Client: My target is a UspA domain-containing protein from Halobacteria, possibly just one domain of it.

Target sequence: MTTHVLVPYDGSSAARAALEYACDRFSDDELTLLYVMEPMADYSRHRSFPGYRTEDQHSNERDKGEHVLESALETVPDDVSATTALAAGEPGDAIVRYADENAPSHVVIGSHGRDSVARYLLGSVAETVVRRSVVPVTVVRPTE

Starting minibinder: MMRVVEDGPDYVIFEFPGRTFVTIDKNDPRILTVFRDEDPEDADARGPDLTSEDIREMLDYLR

Predicted starting complex, target first:
């Protein structure tokens, strides 16, 4: 029986550890590697410039996301079924929204993302997903 | 308040308010699996959010 497992991925060490774990533990399932485009990453600067085009910001993040996801797929074993997806917005909200819309059976997520403050046990994205998910969430902390 | 529901040979299961259960793998404590035993017919039955202190308490128990 094949199930769908969501693996949010941003290229961080925690996300790589989560992907590695998902490939090993859910090797018989279909994995979806999800990158969240943050079009408002420099929100304070962009809010100050009326007329800034969102298309230009999404185009840059889309290219970055596609590169990150292509690199991630190269690490996935040949016998593991994986696809990729892009979403936009605040990462935690986008991941929960994607899960609500696509109904994965499980989420495997790194404990910290690319922008997390390392001194906390869980980054804000992982904490949001754990708090709001209606499906089981496995949180993976990075290896040394 | 966190309580230990089961302390098995390979795992520990913690219960938090609101029927939230966290399983930690004793052989690889990097792995936490969260399961919420919520009543699907009660939209207001969500328990309080897990905090950084809750995570610390679970990891401290394993020491």
């Amino acid at each position: 029986m094949t199930t769908h497992v969501l693996v949010p991925y941003d290229g961080s060490s925690a996300a790589r550890a989560a992907l590695e774990y998902a490939c090993d533990r859910f090797s018989d399932d279909e994995l979806t590697l999800l990158y969240v485009m943050e079009p408002m990453a420099d929100y304070s600067r962009h809010r100050s410039f009326p007329g800034y085009r969102t298309e230009d910001q999404h185009s840059n993040e889309r290219d970055k996301g596609e590169h990150v996801l292509e690199s991630a797929l190269e690490t996935v074993p040949d016998d593991v079924s994986a696809t990729t997806a892009l979403a936009a917005g605040e990462p935690g909200d986008a991941i929960v929204r994607y899960a609500d819309e696509n109904a994965p059976s499980h989420v495997v997520i790194g404990s910290h993302g690319r922008d997390s403050v390392a001194r906390y046990l869980l980054g804000s994205v992982a904490e949001t997903v754990v708090r709001r998910s209606v499906v089981p969430v496995t949180v993976v902390r990075p290896t040394e | 308040m966190m309580r230990v529901v089961e302390d098995g040979p390979d795992y520990v299961i913690f219960e938090f308010p609101g029927r939230t259960f966290v399983t930690i793998d004793k052989n690889d404590p990097r792995i936490l699996t969260v399961f919420r035993d919520e009543d699907p017919e009660d939209a207001d039955a969500r328990g309080p959010d897990l905090t950084s202190e809750d995570i610390r308490e679970m990891l401290d128990y394993l020491r």

Where does the binder sit?

Consultant: Its fourth strand pairs with the target strand running from Val137 to Val140, and the backbone hydrogen bonds continue to target Arg141. Binder loop residue Asp49 meets Arg131 on a target helix, while the binder's second helix covers target Leu121 and Leu122. All structures and outcomes here are a structural model's predictions, plausible but unverified by measurement.

Client: Does Leu50→Ile make the binder bind better?

Consultant: Yes, predicted binding goes up, and this mutant becomes the parent, the design that further changes build on. In this binder loop, leucine grazes target Glu127 and Val130, whereas isoleucine brushes target Leu122. Binder Arg36 also loses a hydrogen bond to the target's Arg131 backbone. These contacts don't readily explain the gain.

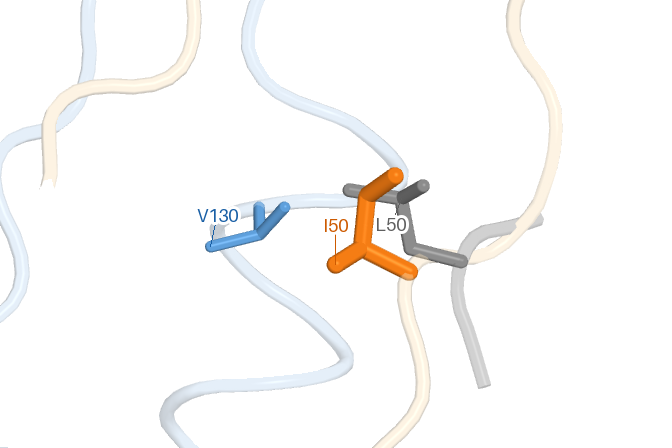
Leu50→Ile near target Val130, with the old side chain gray, the new one orange and target residues blue. Dashes in these pictures mark polar contacts in a single prediction; some don't hold up in repeat predictions, and the text doesn't count them.

Client: True or false: Pro9→Glu would outperform the parent.

Consultant: False, the two are predicted to roughly tie, so the parent stays. Neither residue makes lasting contact with the target from this loop, which probably explains the indifference.

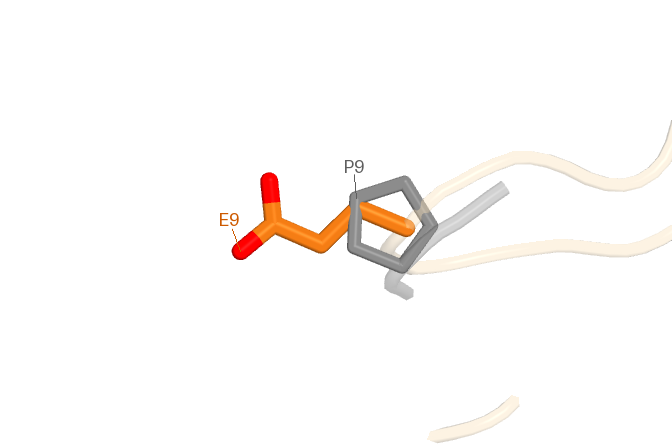
Pro9→Glu, with no target residue close enough to draw.

Client: Is binding diminished in the Asp49→Gln mutant?

Consultant: No, it is predicted to be enhanced, and the change is kept. Both loop residues rest against target Arg131, while binder Arg36 loses its hydrogen bond to the target's Val130 backbone. A neutral amide may be more comfortable than a negative charge near target Glu127.

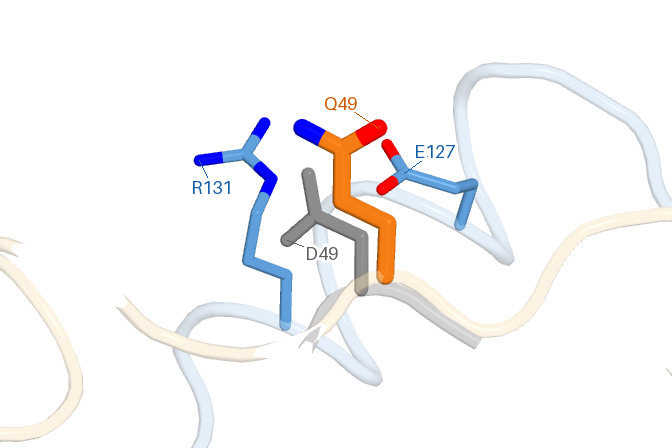
Asp49→Gln beside target Glu127 and Arg131.

Client: Does Arg30→Met/Pro40→Lys/Gln49→Arg improve binding?

Consultant: No, predicted binding is far worse, and the parent stands. The mutant cannot be placed reliably, so its contacts are unknown. In the parent, loop residue Arg30 lies against target Arg141 and Thr143, first-helix Pro40 against target Val134, and Gln49 against target Arg131. An arginine facing Arg131 could be repelled, but any of the changes might be responsible.

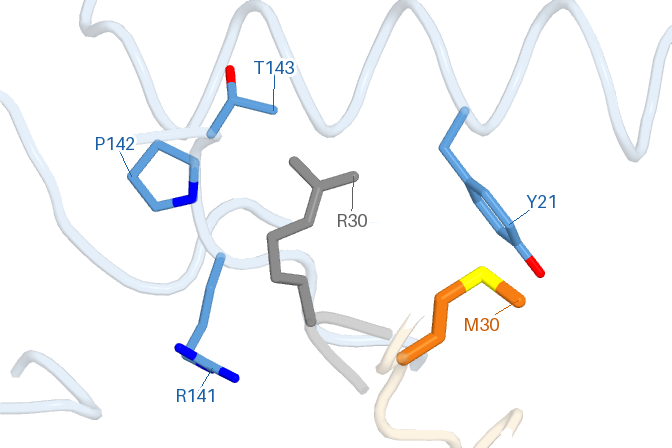
Arg30→Met, laid onto the parent's pose, near target Tyr21, Arg141, Pro142 and Thr143.

Client: True or false: Leu32→Met/Arg63→Gln would beat the parent.

Consultant: True, it is expected to bind better, and both changes carry forward. Like leucine, Met32 in the binder's fourth strand touches target Val139 and shares a backbone hydrogen bond with it. The binder's last residue has no stable contact either way. Flexible methionine may fit Val139 better, though its effect isn't separated from that of removing a positive charge.

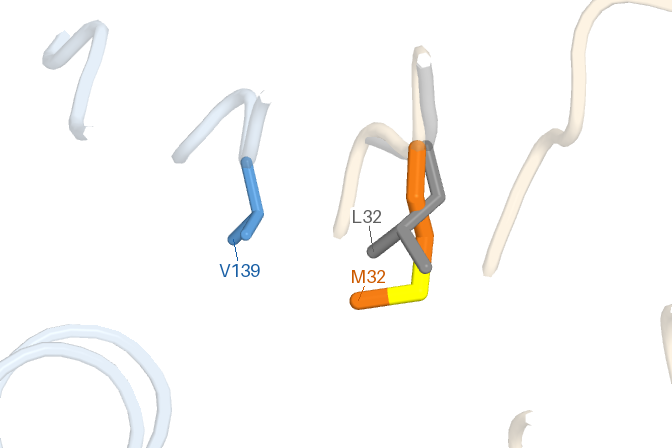
Leu32→Met against target Val139.

Client: Is binding diminished with Met1→Gly/Met32→Phe?

Consultant: Yes, modelled binding falls, so neither is kept. Binder position 1 has no steady hold on the target before or after. Phe32 retains both interactions with target Val139, and binder Gln49 gains packing and a hydrogen bond with target Glu127. The rigid ring may fit less well than methionine, but the contacts don't show a cause.

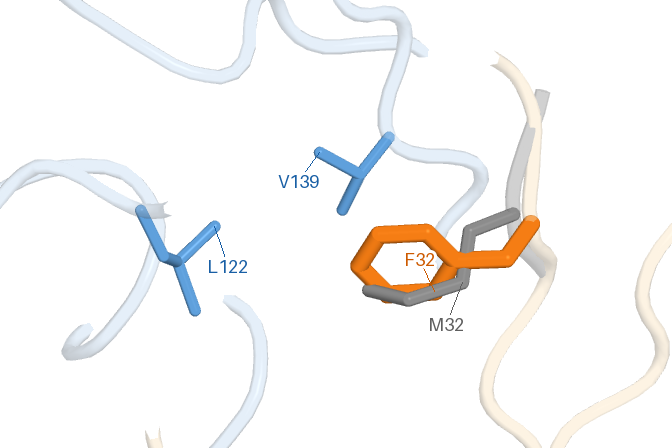
Met32→Phe near target Leu122 and Val139.

Client: Does Asp37→Glu/Ile55→Val/Arg56→Lys make it bind better?

Consultant: No, predicted binding stays about the same, and the parent remains. Binder loop position 37 makes no stable contact either way. In the second helix, Val55 still covers target Leu121 and Leu122, but Lys56 only skims Leu121, giving up arginine's hydrogen bond to the target's Arg119 backbone.

Binder Arg36 and Gln49 gain hydrogen bonds to the target's Val130 backbone and Glu127 respectively, while binder Arg46 approaches the similarly charged target Arg132. Gains and losses may cancel.

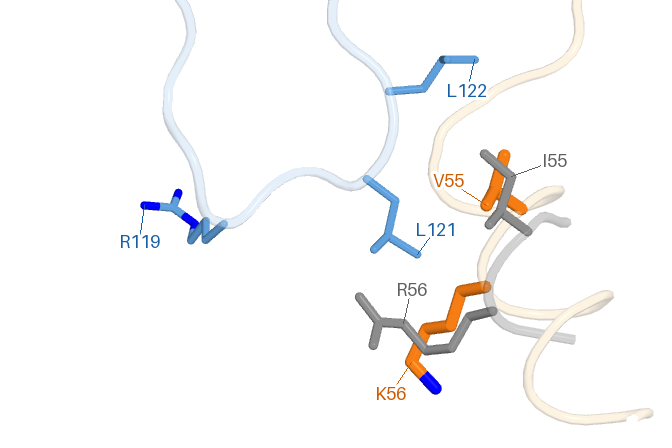
Ile55→Val/Arg56→Lys beside target Arg119, Leu121 and Leu122.

Client: True or false: Met32→Phe/Asp44→Pro would outperform the parent.

Consultant: False, it is predicted to underperform and is dropped. Phe32 preserves the contacts with target Val139, and binder position 44 has no lasting contact either way. Added contacts with target Thr138 and Val130 don't rescue it. Proline could disturb the binder's first helix, although two setbacks sharing Phe32 cast suspicion on the ring.

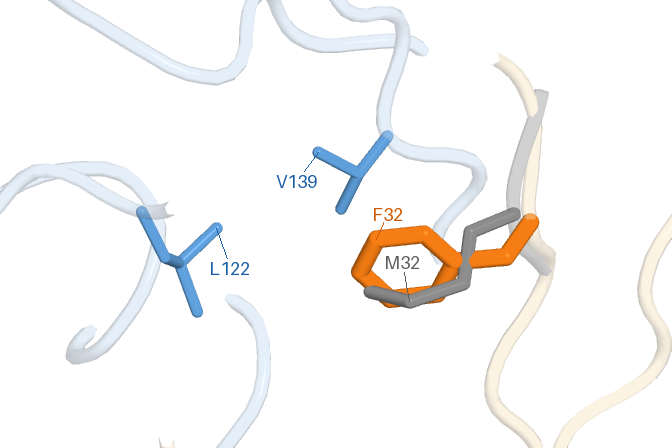
Met32→Phe with target Leu122 and Val139.

Client: Does binding weaken with Pro29→Tyr/Arg30→Ser/Ile55→Glu?

Consultant: Yes, the predicted loss is large, and the parent stays. No dependable bound arrangement emerges. In the parent, loop residues Pro29 and Arg30 hydrogen-bond to target Arg141, and Ile55 sits on target Leu121 and Leu122. Charged glutamate would probably suit those greasy leucines poorly, and the loop changes may loosen the hold on Arg141, but their shares can't be separated.

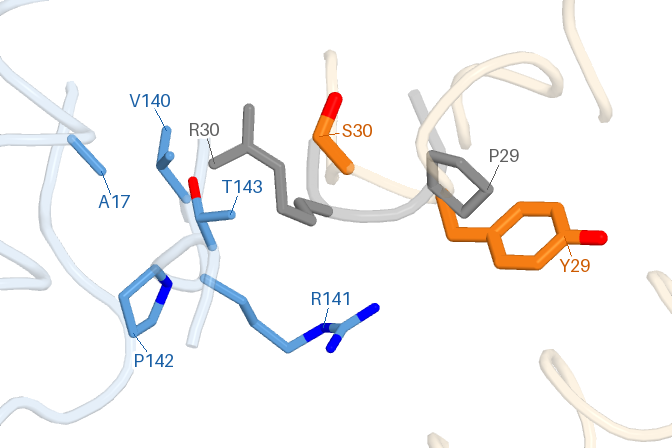
Pro29→Tyr/Arg30→Ser, laid onto the parent's pose, near target Ala17 and Val140 through Thr143.

Client: Does Arg36→Asn/Asp54→Ser/Ile55→Val help binding?

Consultant: Yes, computed binding improves, making this the new parent. Asn36, in the pairing strand, hydrogen-bonds to the target's Arg131 backbone as arginine does in the outgoing parent. In the second helix, position 54 remains without steady contact, and Val55 keeps target Leu121 but lets go of Leu122.

Binder Asp44 now leans on target Arg132, and binder Ile50 on target Val130. Shedding a positive charge near the target's arginines may help, but no single change can take the credit.

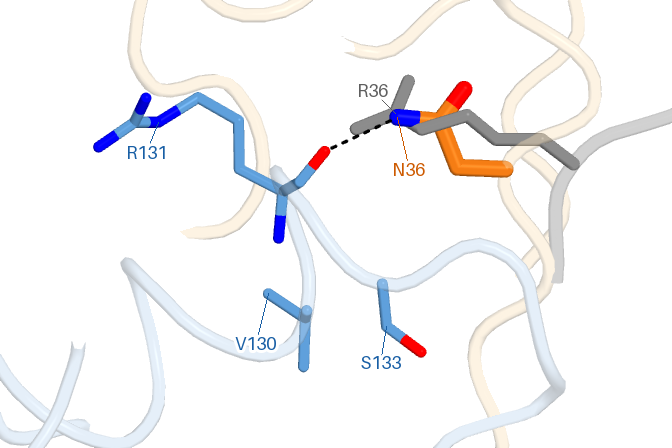
Arg36→Asn beside target Val130, Arg131 and Ser133.

Client: True or false: Val34→Ala/Thr51→Trp would bind better than the parent.

Consultant: False, it is predicted to bind far worse and is discarded. In the binder's strand, Ala34 keeps the backbone bond to target Val137 but loses valine's packing against target Val130. In the loop, Thr51 only grazes target Leu122, while Trp51 spreads over Leu122, Glu127 and Val130.

Binder Asn36 gains bonds to the target backbone, but binder Asp44 loses its salt bridge to target Arg131 and its contact with Arg132, and binder Pro48 leaves target Glu127. Alanine may leave a cavity, tryptophan may displace the loop, or both.

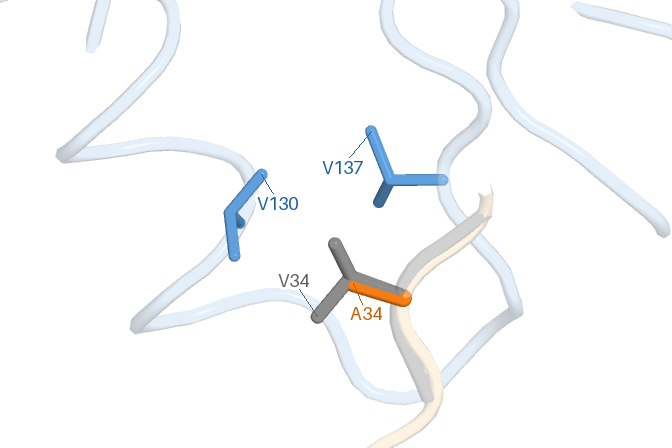
Val34→Ala near target Val130 and Val137.

Client: Is binding diminished by Met32→Trp?

Consultant: Yes, predicted binding drops sharply, so methionine stays. Tryptophan keeps the interactions with target Val139 and also reaches Leu122. However, binder Pro29 loses its hydrogen bond to target Arg141, and binder Ile50 comes off target Val130. The bulky ring probably pushes neighbouring contacts apart, a reading consistent with both phenylalanine mutants.

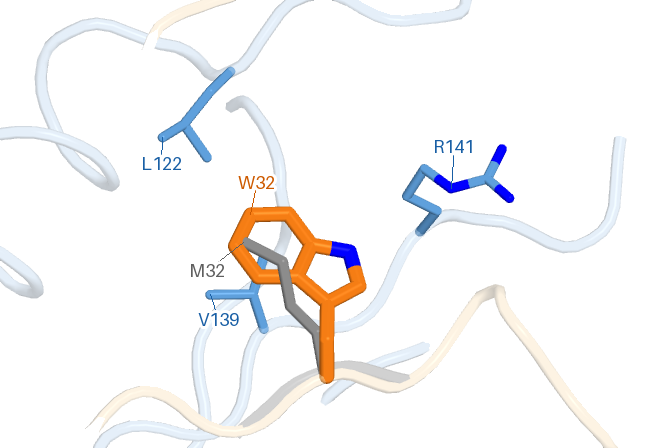
Met32→Trp among target Leu122, Val139 and Arg141.

Client: Does Pro48→Tyr/Ser52→Trp strengthen binding?

Consultant: No, it is expected to bind far worse, and neither change survives. Binder loop residue Tyr48 loses proline's contact with target Glu127. In the second helix, Ser52 hydrogen-bonds to the backbone of target Leu121 and Leu122; Trp52 instead bonds to the target's Arg119 backbone, lying against Tyr120 as well as Leu121.

Despite gains at target Thr138 and Val130, binder Pro29 loses its bond to target Arg141, and binder Asp44 releases target Arg131 and Arg132. The larger side chains may shift the whole binder.

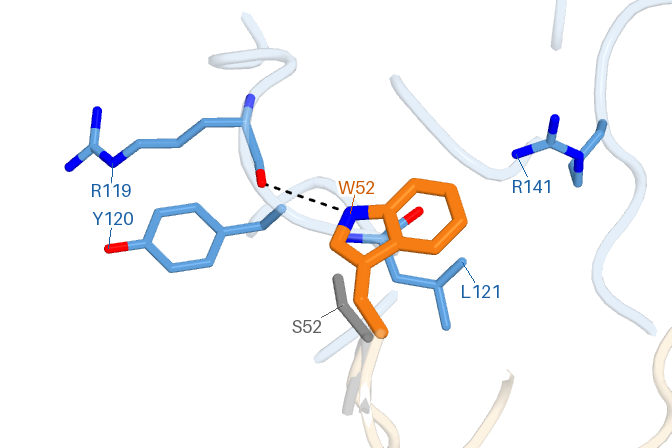
Ser52→Trp, with the parent laid onto the new pose, near target Arg119, Tyr120, Leu121 and Arg141.

Client: True or false: Pro48→Glu would outperform the parent.

Consultant: False, modelled binding is weaker, so proline stays. Like tyrosine, glutamate loses the contact with target Glu127, and binder Asp44 again parts from target Arg131 and Arg132. Binder Asn36 switches its target backbone partners from Arg131 to Val130 and Ser133. Proline's rigidity may hold this loop in place, and Glu127 could also repel the new acid.

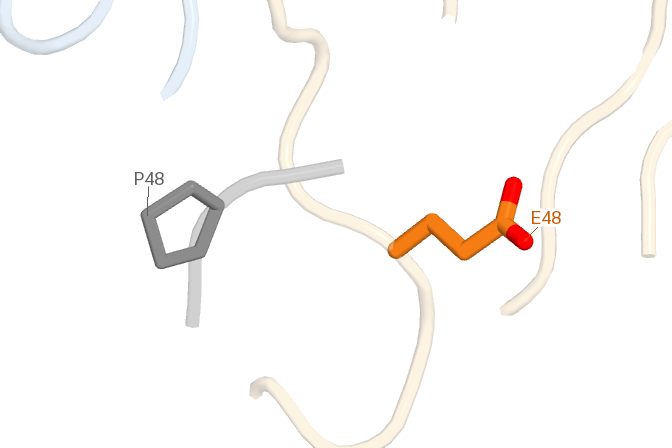
Pro48→Glu, with the parent laid onto the new pose and no target residue near enough to draw.

Client: Is binding reduced in the Gly47→Glu mutant?

Consultant: Yes, it is predicted to fall, and the parent is retained. Glycine lightly touches target Arg131, whereas glutamate finds no steady partner. Binder Asp44 slips off target Arg132, although binder Pro48 gains contact with target Arg131 and binder Asn36 bonds to the target's Val130 backbone. The loop may need a bend that glycine adopts more easily.

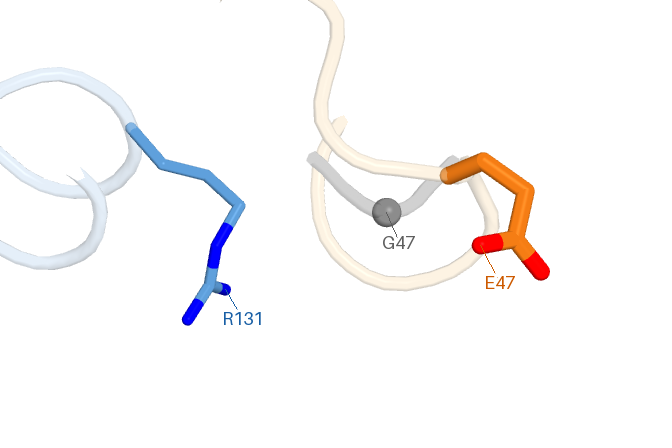
Gly47→Glu near target Arg131.

Client: Does Arg30→Met alone make it bind better?

Consultant: No, predicted binding is far worse, so arginine stays. Methionine preserves the backbone pairing with target Arg141 and still lies against Arg141 and Thr143, but it cannot donate arginine's side-chain hydrogen bond to the Arg141 backbone. New contacts with target Val130 and Arg131 don't compensate. That bond may secure this end of the interface, and the same change plausibly contributes to the earlier Arg30→Met/Pro40→Lys/Gln49→Arg result.

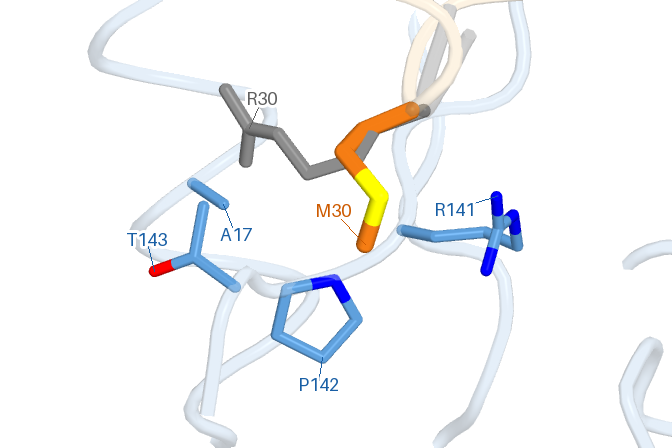
Arg30→Met near target Ala17, Arg141, Pro142 and Thr143.

Client: Which design is best overall?

Consultant: The one carrying Leu32→Met/Arg36→Asn/Asp49→Gln/Leu50→Ile/Asp54→Ser/Ile55→Val/Arg63→Gln. It is predicted to bind far better than the starting design, with a confidently modelled interface.

Final sequence: MMRVVEDGPDYVIFEFPGRTFVTIDKNDPRIMTVFNDEDPEDADARGPQITSESVREMLDYLQ

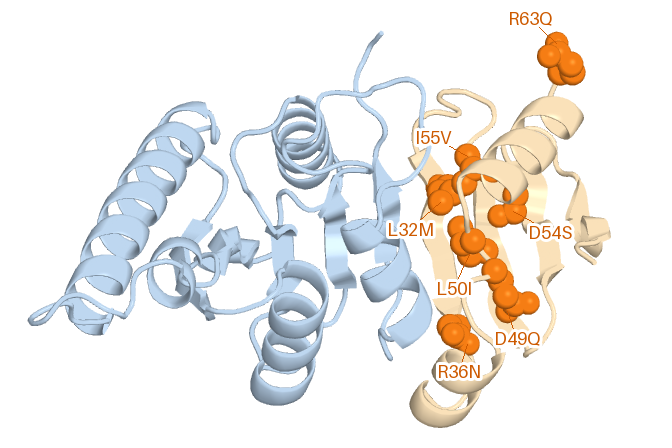
The final complex, with the target pale blue, the binder pale orange and side chains that differ from the start as orange spheres.

Client: What does this target want from a binder?

Consultant: The predictions favor backbone pairing from binder positions 30, 32 and 34 to target Arg141, Val139 and Val137. They prefer hydrogen-bonding arginine at 30, flexible, nonpolar methionine at 32, and probably valine at 34 to cover target Val130. Binder Ile31, Thr33 and Phe35 add contacts, though alternatives are untested.

Along the target helix, the favored binder has neutral amides at 36 and 49, Asp44 meeting the target's arginines, and a loop with Gly47, Pro48 and Ile50. Beside target Leu121, it has small, polar Ser52 and a branched, nonpolar residue at 55.

The predictions argue against aromatic rings at binder position 32, methionine at 30 and glutamate at 47 or 48. Less certainly, because those changes come in combinations, they also discourage alanine at 34, bulky rings at 48, 51 or 52, and an acid at 55.